# Side-chain swaps in a minibinder for FliJ

Our target is the flagellar FliJ protein from Hydrogenimonas.

Target sequence: MPKNYRALTKLRKREFERAEQALAVVNYRLEELKRKREMLREDERSTALPAAGKGADVAGVLAQKRSIQRLLKAVEDQIESLKRLKEQRQAELKAANIAYEQAKSIESKVVEEILKRERRRTQNGLDEIASQQFWRLNTPKKDYG

Starting minibinder: PRWVALARRAREILRARPELFALLAQAFDERYAEFRRKMRAAPSEAGKGAVELEFAIFLEDLLDVMDDAIEEDEAERSGVRGGRRR

Co-folded model of the target and the binder:
């Protein structure tokens, strides 16, 4: 009994650790992009029009400013996309943490009647469903072949 | 492939430890549903590849947990107690 819930707790712990790692990756990428954004903002601010310049010189500076502004827009779009991914990773981490804590709680207590009832009900259905689900991802072409 | 190995492990666990099979099958069903949802929502080939990688990592974790459980049961039947980590 407790060893069955220990195995589930182990799986839930690995899932929780993966979710932590996934969020950490997103946070690292966000920090990198924010630094790049600040560098580009500084580059844009330091791109000055000449006080007394030829028209070709002014056109070159304006083209450089537009190029920096396009890069800034791209970085800002990437930041916004990663903020949405961060929200997704945070929700996944919360769910994984809840599942892990639930598995730990059950592991520390024996719930034999629930397990007996679930085993009788689920053995026939889960046997068929699990076999179908496990094979479905692995056989898109084997039926033709 | 991993699917043949997973199916073999699942059948072994179902025979020997049907309560554990039920718990792991529920965890698999939940993650498989999430995988399908993310695949439908993925906007690009790169996005789909990332979703597939996430699910593959889960499958490897599940296989590891299944193997650990099988080894633990074998050790208990032989009367050997102790860690098998190296």
């Amino acid at each position: 009994m407790p060893k069955n819930y220990r195995a589930l707790t182990k799986l839930r712990k690995r899932e929780f650790e993966r979710a932590e790692q996934a969020l950490a990756v997103v946070n690292y990428r966000l920090e990198e992009l924010k630094r790049k954004r600040e560098m580009l903002r500084e580059d844009e601010r330091s791109t000055a029009l000449p006080a007394a310049g030829k028209g070709a010189d002014v056109a070159g500076v304006l083209a450089q400013k537009r190029s920096i502004q396009r890069l800034l827009k791209a970085v800002e779009d990437q930041i916004e996309s990663l903020k949405r991914l961060k929200e997704q990773r945070q929700a996944e981490l919360k769910a994984a943490n809840i599942a892990y804590e639930q598995a730990k709680s059950i592991e520390s207590k024996v719930v034999e009647e629930i397990l007996k009832r679930e085993r009788r009900r689920t053995q026939n259905g889960l046997d068929e469903i699990a076999s179908q689900q496990f094979w479905r991802l692995n056989t898109p072409k084997k039926d033709y072949g | 492939p991993r699917w043949v190995a997973l199916a073999r492990r699942a059948r072994e666990i179902l025979r020997a430890r049907p309560e554990l099979f039920a718990l792991l099958a529920q965890a698999f069903d939940e993650r498989y549903a999430e995988f399908r949802r993310k695949m439908r929502a993925a906007p690009s080939e790169a996005g789909k590849g990332a979703v597939e990688l996430e699910f593959a990592i889960f499958l490897e974790d599940l296989l590891d947990v299944m193997d650990d459980a099988i080894e633990e049961d074998e050790a208990e039947r032989s009367g050997v107690r102790g860690g098998r980590r190296r």

Every structure and binding effect we discuss is predicted by computation, and none is measured at the bench.

## Mutant 1: p.Ala7Val and p.Val65Leu

We begin with the binder's Ala7, in helix 1, which has no steady target contact, and its Val65, in helix 3, which rests against target Ala7, Lys10 and Leu11. This mutant is predicted to bind much more weakly, so the starting design remains the incumbent, our best so far. No reliable pose emerges. Leucine may crowd a snug site, though either swap could be responsible.

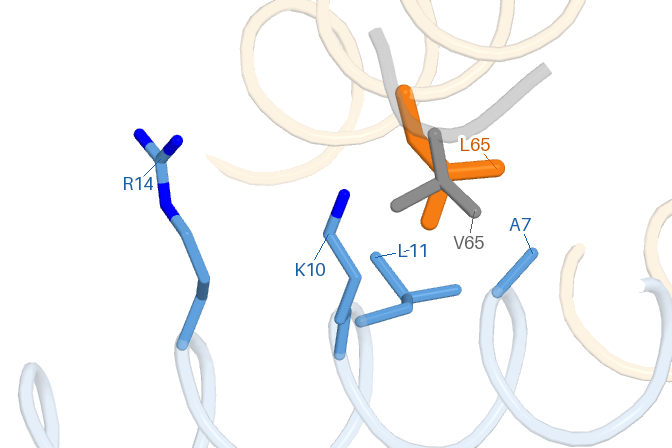
The p.Val65Leu swap near target Ala7, Lys10, Leu11 and Arg14, with the old side chain gray, the new one orange and target residues blue. Only one of the repeated predictions is pictured each time, with dashes for its possible hydrogen bonds; the text follows the consensus of the predictions, so the two can differ.

## Mutant 2: p.Val4Trp and p.Asp73Arg

Binder Val4, in helix 1, makes no lasting contact, while Asp73, in helix 3, forms a salt bridge with target Lys3. Predicted binding is weaker, and the incumbent stays. Neither new side chain engages the target, the pose shifts, and binder Asp68 loses target Arg14. Putting a positive charge near a lysine is a plausible cause, though it is not tested alone.

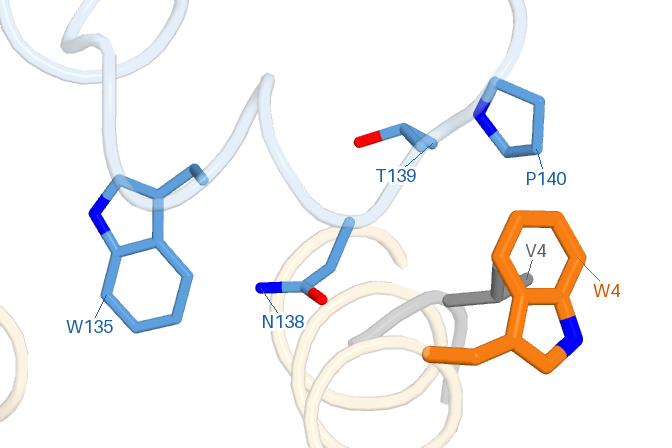
The p.Val4Trp swap with target Trp135, Asn138, Thr139 and Pro140.

## Mutant 3: p.Leu62Arg and p.Val65Phe

Both helix 3 residues touch target Leu11, and binder Val65 also meets target Ala7 and Lys10. The calculation strongly disfavors the pair, so we drop it. The binder cannot be placed with confidence. A charge and a bulky ring are probably too much for this closely fitted hydrophobic patch.

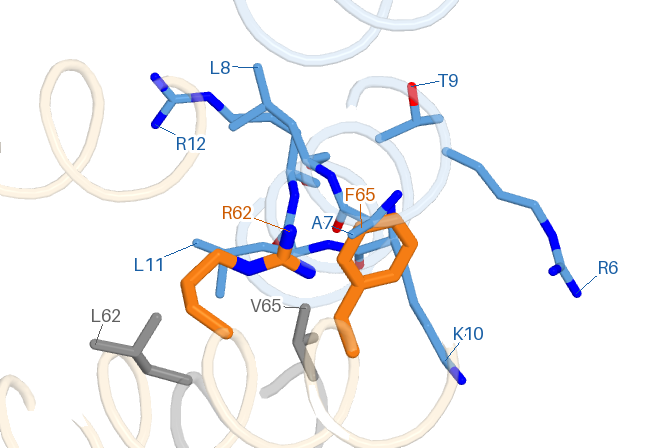
The p.Leu62Arg and p.Val65Phe swaps laid onto the earlier pose, beside target Arg6 through Arg12.

## Mutant 4: p.Ala25Met and p.Phe58Trp

Binder Ala25, in helix 2, has no steady partner; Phe58, in helix 3, lies against target Leu11 and Glu15. Predicted binding is about the same, and we keep the incumbent. Met25 finds no partner either. Trp58 preserves the packing and adds a hydrogen bond to target Glu15, but the pose shifts and binder Arg31 loses its salt bridge to that glutamate. Gain and loss may cancel.

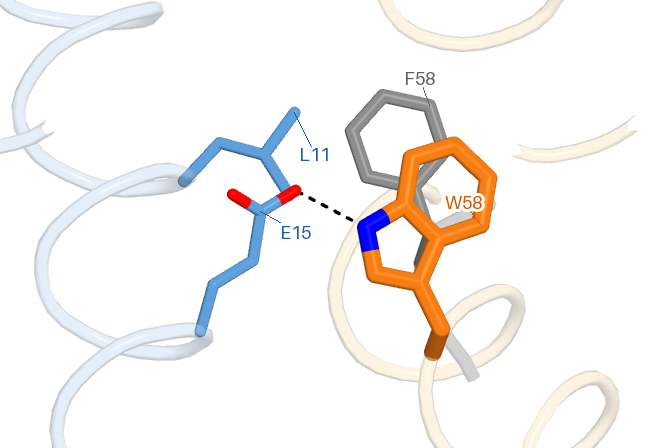
The p.Phe58Trp swap with target Leu11 and Glu15.

## Mutant 5: p.Phe28Val and p.Phe58Asp

Now take two binder phenylalanines: Phe28 in helix 2, without stable target contact, and Phe58, on target Leu11 and Glu15. These swaps are predicted to destabilize the complex severely, and neither is kept. There is no trustworthy pose. Aspartate would replace a packing ring with a negative charge near target Glu15, while losing Phe28 might also loosen the binder's fold.

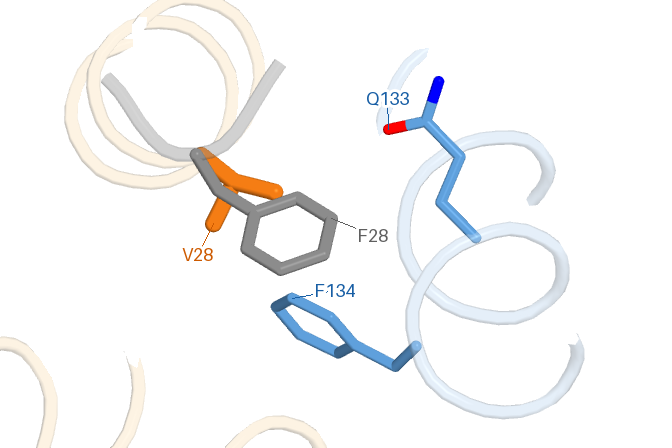
The p.Phe28Val swap laid onto the earlier pose, with target Gln133 and Phe134.

## Mutant 6: p.Leu24Gln

Binder Leu24, in helix 2, only grazes target Leu11. The calculation has no real preference, so the incumbent holds. Gln24 hydrogen-bonds to the backbone of target Asn4, but in the shifted pose the binder's loop residue Arg17 loses its hydrogen bonds to target Lys3 and Asn4. It looks like an even trade.

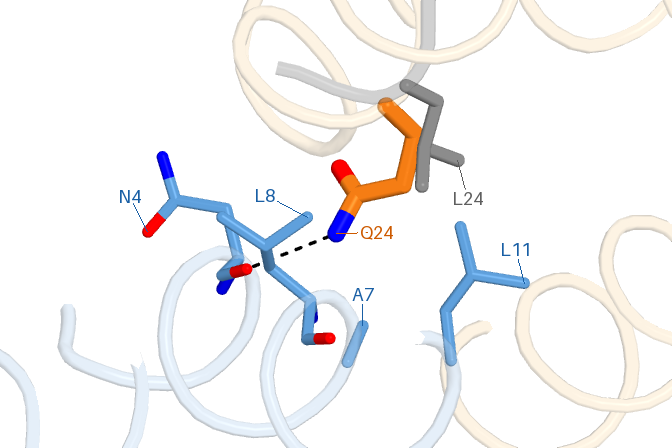
The p.Leu24Gln swap with target Asn4, Ala7, Leu8 and Leu11.

## Mutant 7: p.Ile57Thr

In helix 3, binder Ile57 leans on target Arg18. Predicted binding is essentially unchanged, and isoleucine stays. The pose moves, yet Thr57 touches the same arginine, suggesting that a smaller, more polar branched side chain can do this job.

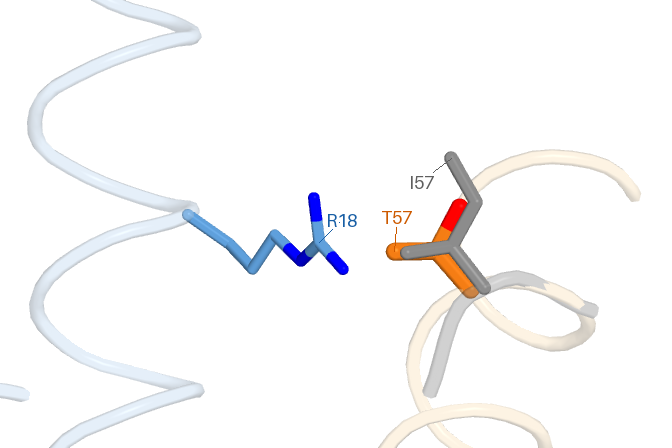
The p.Ile57Thr swap with target Arg18.

## Mutant 8: p.Asp29Leu and p.Lys38Arg

Both sit in binder helix 2. Asp29 has no regular target contact, and Lys38 pairs with target Glu92 while lying near the like-charged target Arg89. The mutant is predicted to bind more weakly and is set aside. Arg38 keeps both relationships, Leu29 gains no contact, and binder Arg17 stops packing against target Lys3 as the pose shifts. These contacts offer no clear explanation.

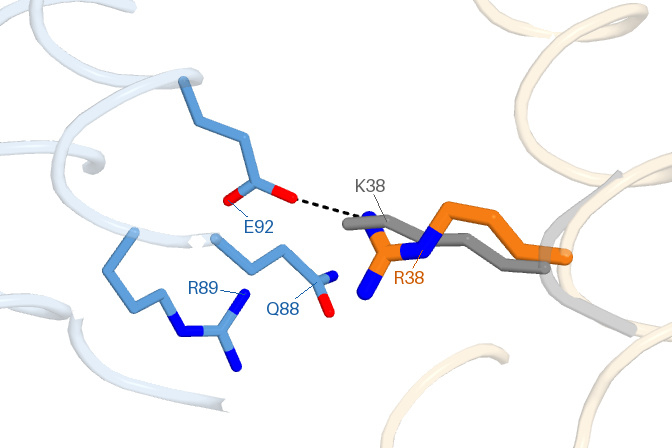
The p.Lys38Arg swap with target Gln88, Arg89 and Glu92.

## Mutant 9: p.Leu24Gln and p.Glu34Arg

Binder Leu24 brushes target Leu11, and Glu34, farther along helix 2, sits close to another negative charge, target Glu92. Predicted binding is stronger, and this mutant becomes the incumbent. Arg34 forms a salt bridge with target Glu92. Gln24 again bonds to the target's Asn4 backbone, and binder Arg17 again loses its hydrogen bonds. Since the glutamine alone was neutral, the gain probably comes from turning repulsion into attraction at position 34.

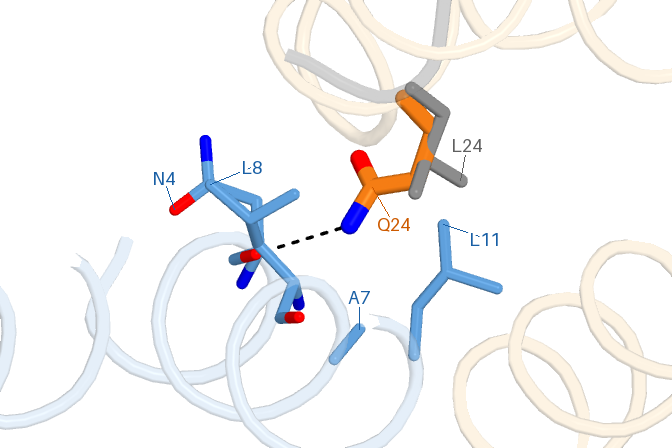
The p.Leu24Gln swap with target Asn4, Ala7, Leu8 and Leu11.

## Mutant 10: p.Phe58Tyr

Here we add a hydroxyl to binder Phe58, the ring against target Leu11 and Glu15. The swap is strongly disfavored by the calculation, so phenylalanine stays. Tyr58 touches the same residues, but the salt bridge from binder Arg34 to target Glu92 disappears. Size alone is an unlikely reason, since tryptophan was tolerated earlier. Perhaps the hydroxyl is poorly accommodated, though the local contacts do not show it.

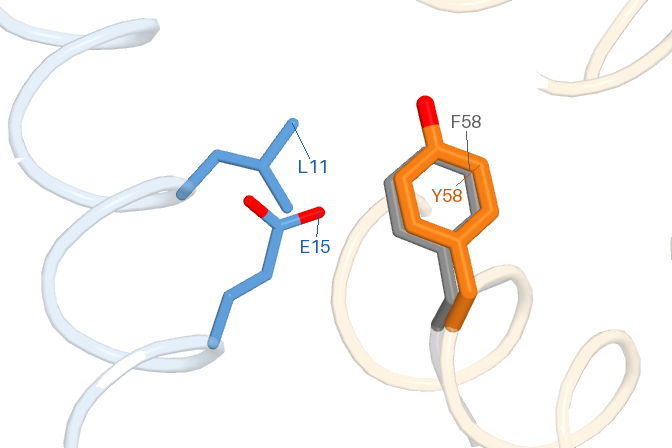
The p.Phe58Tyr swap with target Leu11 and Glu15.

## Mutant 11: p.Ala27Trp and p.Asp73Arg

Binder Ala27, in helix 2, lightly touches target Leu8, Leu11 and Arg12, while Asp73 packs and pairs with target Lys3. Predicted binding is far weaker, leaving the incumbent in place. No dependable pose is found. Tryptophan may overfill the space between the helices, and arginine would face a like charge; we cannot separate the two.

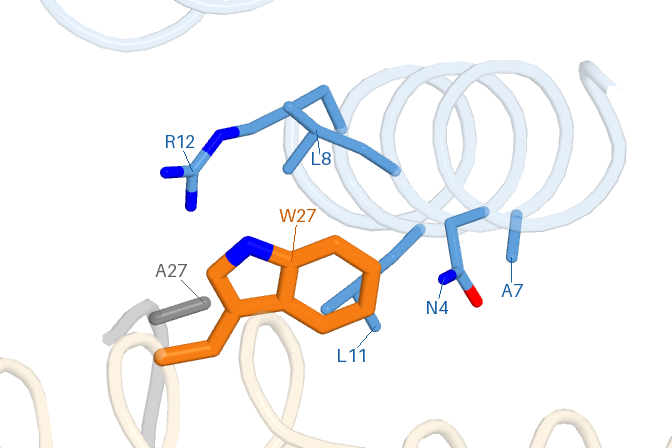
The p.Ala27Trp swap with target Asn4, Ala7, Leu8, Leu11 and Arg12.

## Mutant 12: p.Glu19Arg and p.Ala27Leu

In binder helix 2, Glu19 just reaches target Asn4, and Ala27 skims target Leu8, Leu11 and Arg12. The pair is predicted to destabilize the complex, so we discard it. Arg19 remains peripheral. Leu27 packs against target Leu11, but binder Phe58 loses that residue, binder Leu23 loses target Leu8, and the Arg34 salt bridge breaks. The larger side chain may be displacing its neighbors.

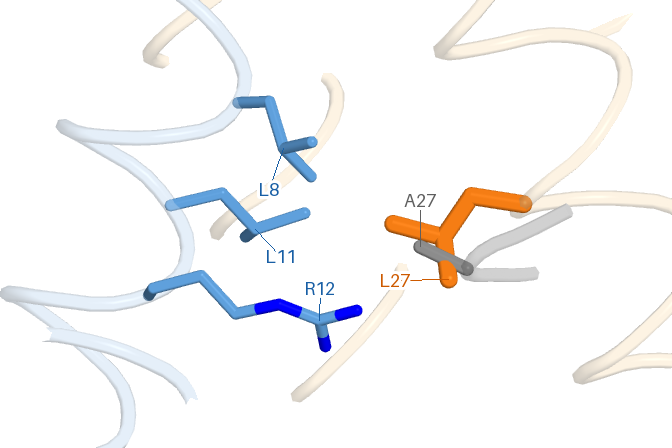
The p.Ala27Leu swap with target Leu8, Leu11 and Arg12.

## Mutant 13: p.Ala27Phe and p.Leu62Ile

Binder Ala27 makes its glancing contacts with target Leu8, Leu11 and Arg12, and Leu62 sits on target Leu11. This mutant is predicted to bind much more weakly, and the incumbent stands. Phe27 packs against all of those and target Glu15, and Ile62 retains target Leu11. However, binder Phe58 loses target Glu15, and binder Arg34 loses target Glu92. Bulk at position 27 again seems disruptive, although it always comes with another swap.

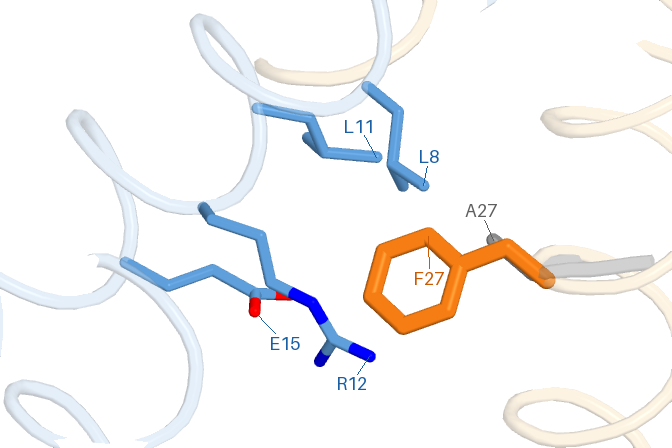
The p.Ala27Phe swap, with the old binder laid onto the new pose, beside target Leu8, Leu11, Arg12 and Glu15.

## Mutant 14: p.Tyr32Arg

Binder Tyr32, in helix 2, has no steady contact with the target. The calculation favors the swap, giving us a new incumbent. Arg32 has no steady contact either, so the interface does not explain the gain. An effect on the binder's own helix or surface charge is possible.

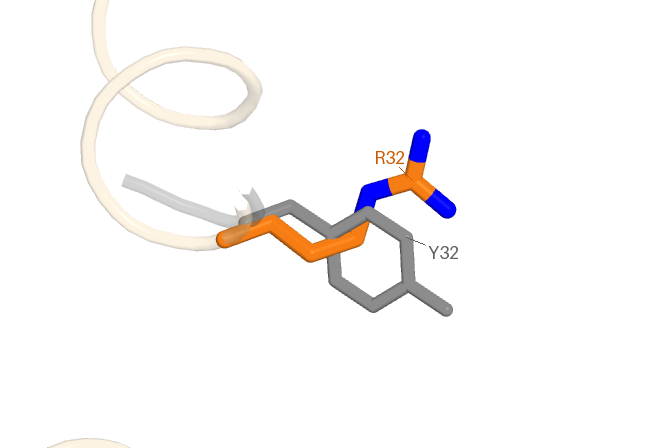
The p.Tyr32Arg swap, with no target residue close enough to draw.

## Mutant 15: p.Gln24Ala and p.Asp73Glu

Binder Gln24 hydrogen-bonds to the backbone of target Asn4, and Asp73 packs and pairs with target Lys3. Predicted binding hardly changes, so neither swap is carried forward. Ala24 makes no lasting contact, and Glu73 only brushes the lysine. Binder Phe21 picks up target Ala7, while binder Val65 loses target Leu11. Apparently the glutamine's hydrogen bond is dispensable.

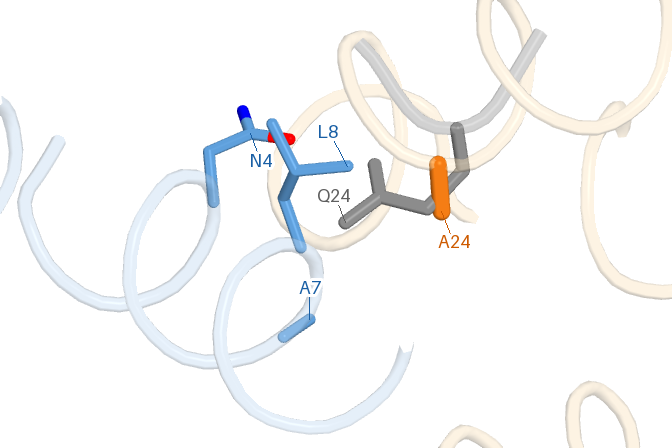
The p.Gln24Ala swap with target Asn4, Ala7 and Leu8.

## Mutant 16: p.Gln24Leu and p.Gly83Arg

We start from binder Gln24, bonded to the target's Asn4 backbone, and Gly83, a loop residue with no steady partner. The mutant is predicted to bind more tightly and takes over as incumbent. Arg83 makes no stable contact, but the restored Leu24 now nestles against target Ala7, Leu8 and Leu11, much more fully than at the start. That hydrophobic packing is the likely benefit, though this pair alone cannot establish it.

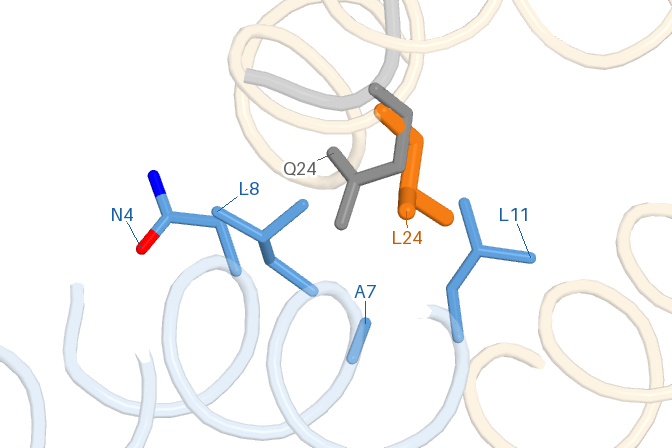
The p.Gln24Leu swap with target Asn4, Ala7, Leu8 and Leu11.

## Mutant 17: p.Leu24Gln and p.Ile57Thr

Binder Leu24 covers target Ala7, Leu8 and Leu11, and Ile57 rests on target Arg18. Predicted binding is weaker, and both swaps are dropped. Gln24 returns to the backbone of target Asn4, while Thr57 keeps its contact. Because threonine was neutral earlier, suspicion falls on the lost leucine packing.

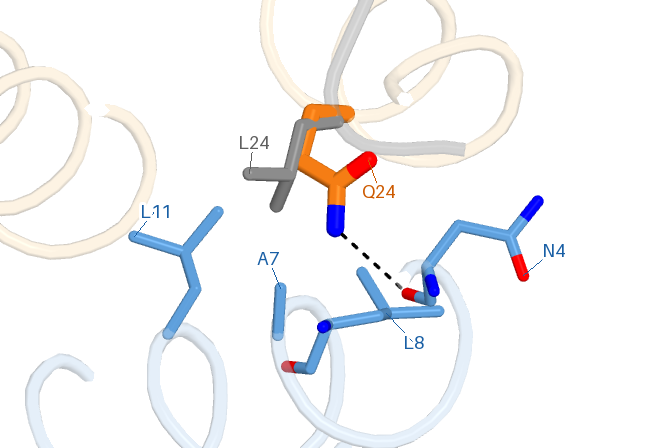
The p.Leu24Gln swap with target Asn4, Ala7, Leu8 and Leu11.

## Mutant 18: p.Leu24Gln

This time only binder Leu24 changes, at its site against target Ala7, Leu8 and Leu11. The swap is predicted to destabilize the complex, so leucine stays. Gln24 makes its familiar bond to the target's Asn4 backbone, which apparently cannot replace the hydrophobic contact. Notice that the same swap was neutral when leucine barely reached the target: a residue's value seems to depend on how the rest of the binder seats it.

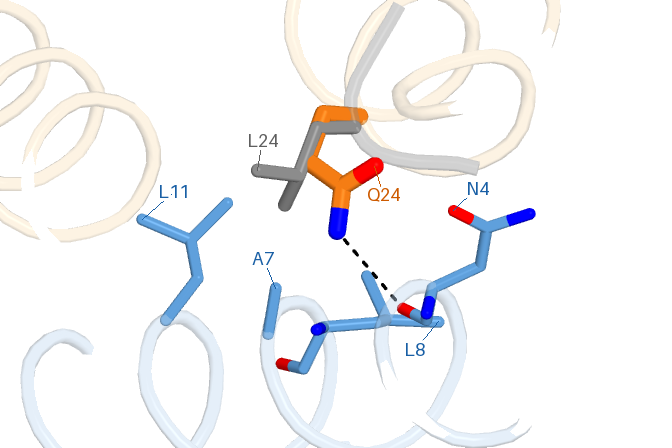
The p.Leu24Gln swap with target Asn4, Ala7, Leu8 and Leu11.

## What this target wants from a binder

The best design is mutant 16, which differs from the start by p.Tyr32Arg, p.Glu34Arg and p.Gly83Arg. It is predicted to bind much more tightly, with a confidently modelled interface.

Final sequence: PRWVALARRAREILRARPELFALLAQAFDERRARFRRKMRAAPSEAGKGAVELEFAIFLEDLLDVMDDAIEEDEAERSGVRGRRRR

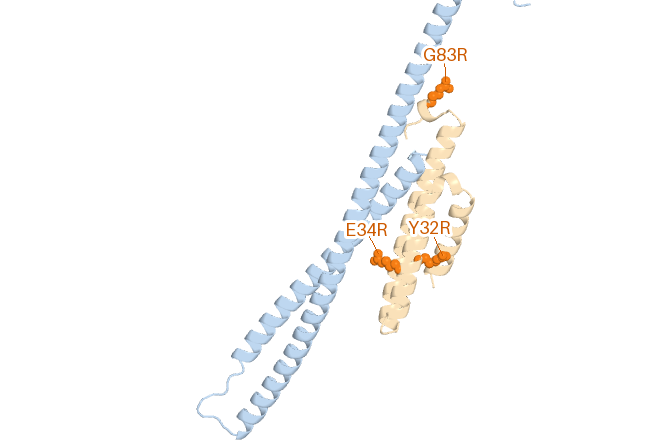
The final complex, with the target pale blue, the binder pale orange and side chains that differ from the start as orange spheres.

The predictions favor a close hydrophobic fit from binder helices 2 and 3 around target Ala7, Leu8 and Leu11. Leu23, Leu24, Phe58, Leu62 and Val65 supply it, with leucine preferred to glutamine at 24 once it is well seated. Binder position 58 takes phenylalanine or tryptophan, and 57 accepts isoleucine or threonine against target Arg18.

Around that core, they favor complementary charges. Binder Glu30 meets target Arg12, Asp61 and Asp64 meet target Arg14, Asp61 also reaches target Arg18, Glu72 meets target Lys10, and Asp73 and Glu76 meet target Lys3. Binder Arg31 pairs with target Glu15, and binder Arg34 and Lys38 with target Glu92, the reversal at 34 being the clearest lesson in charge. Arginine at binder position 32 is favored without an evident contact, while its contribution at 83 is unresolved.

The calculations argue against tyrosine at binder position 58. Less certainly, because these swaps came in pairs, they disfavor enlarging Ala27 or Val65, putting charge at 58 or 62, and placing arginine at 73, opposite target Lys3.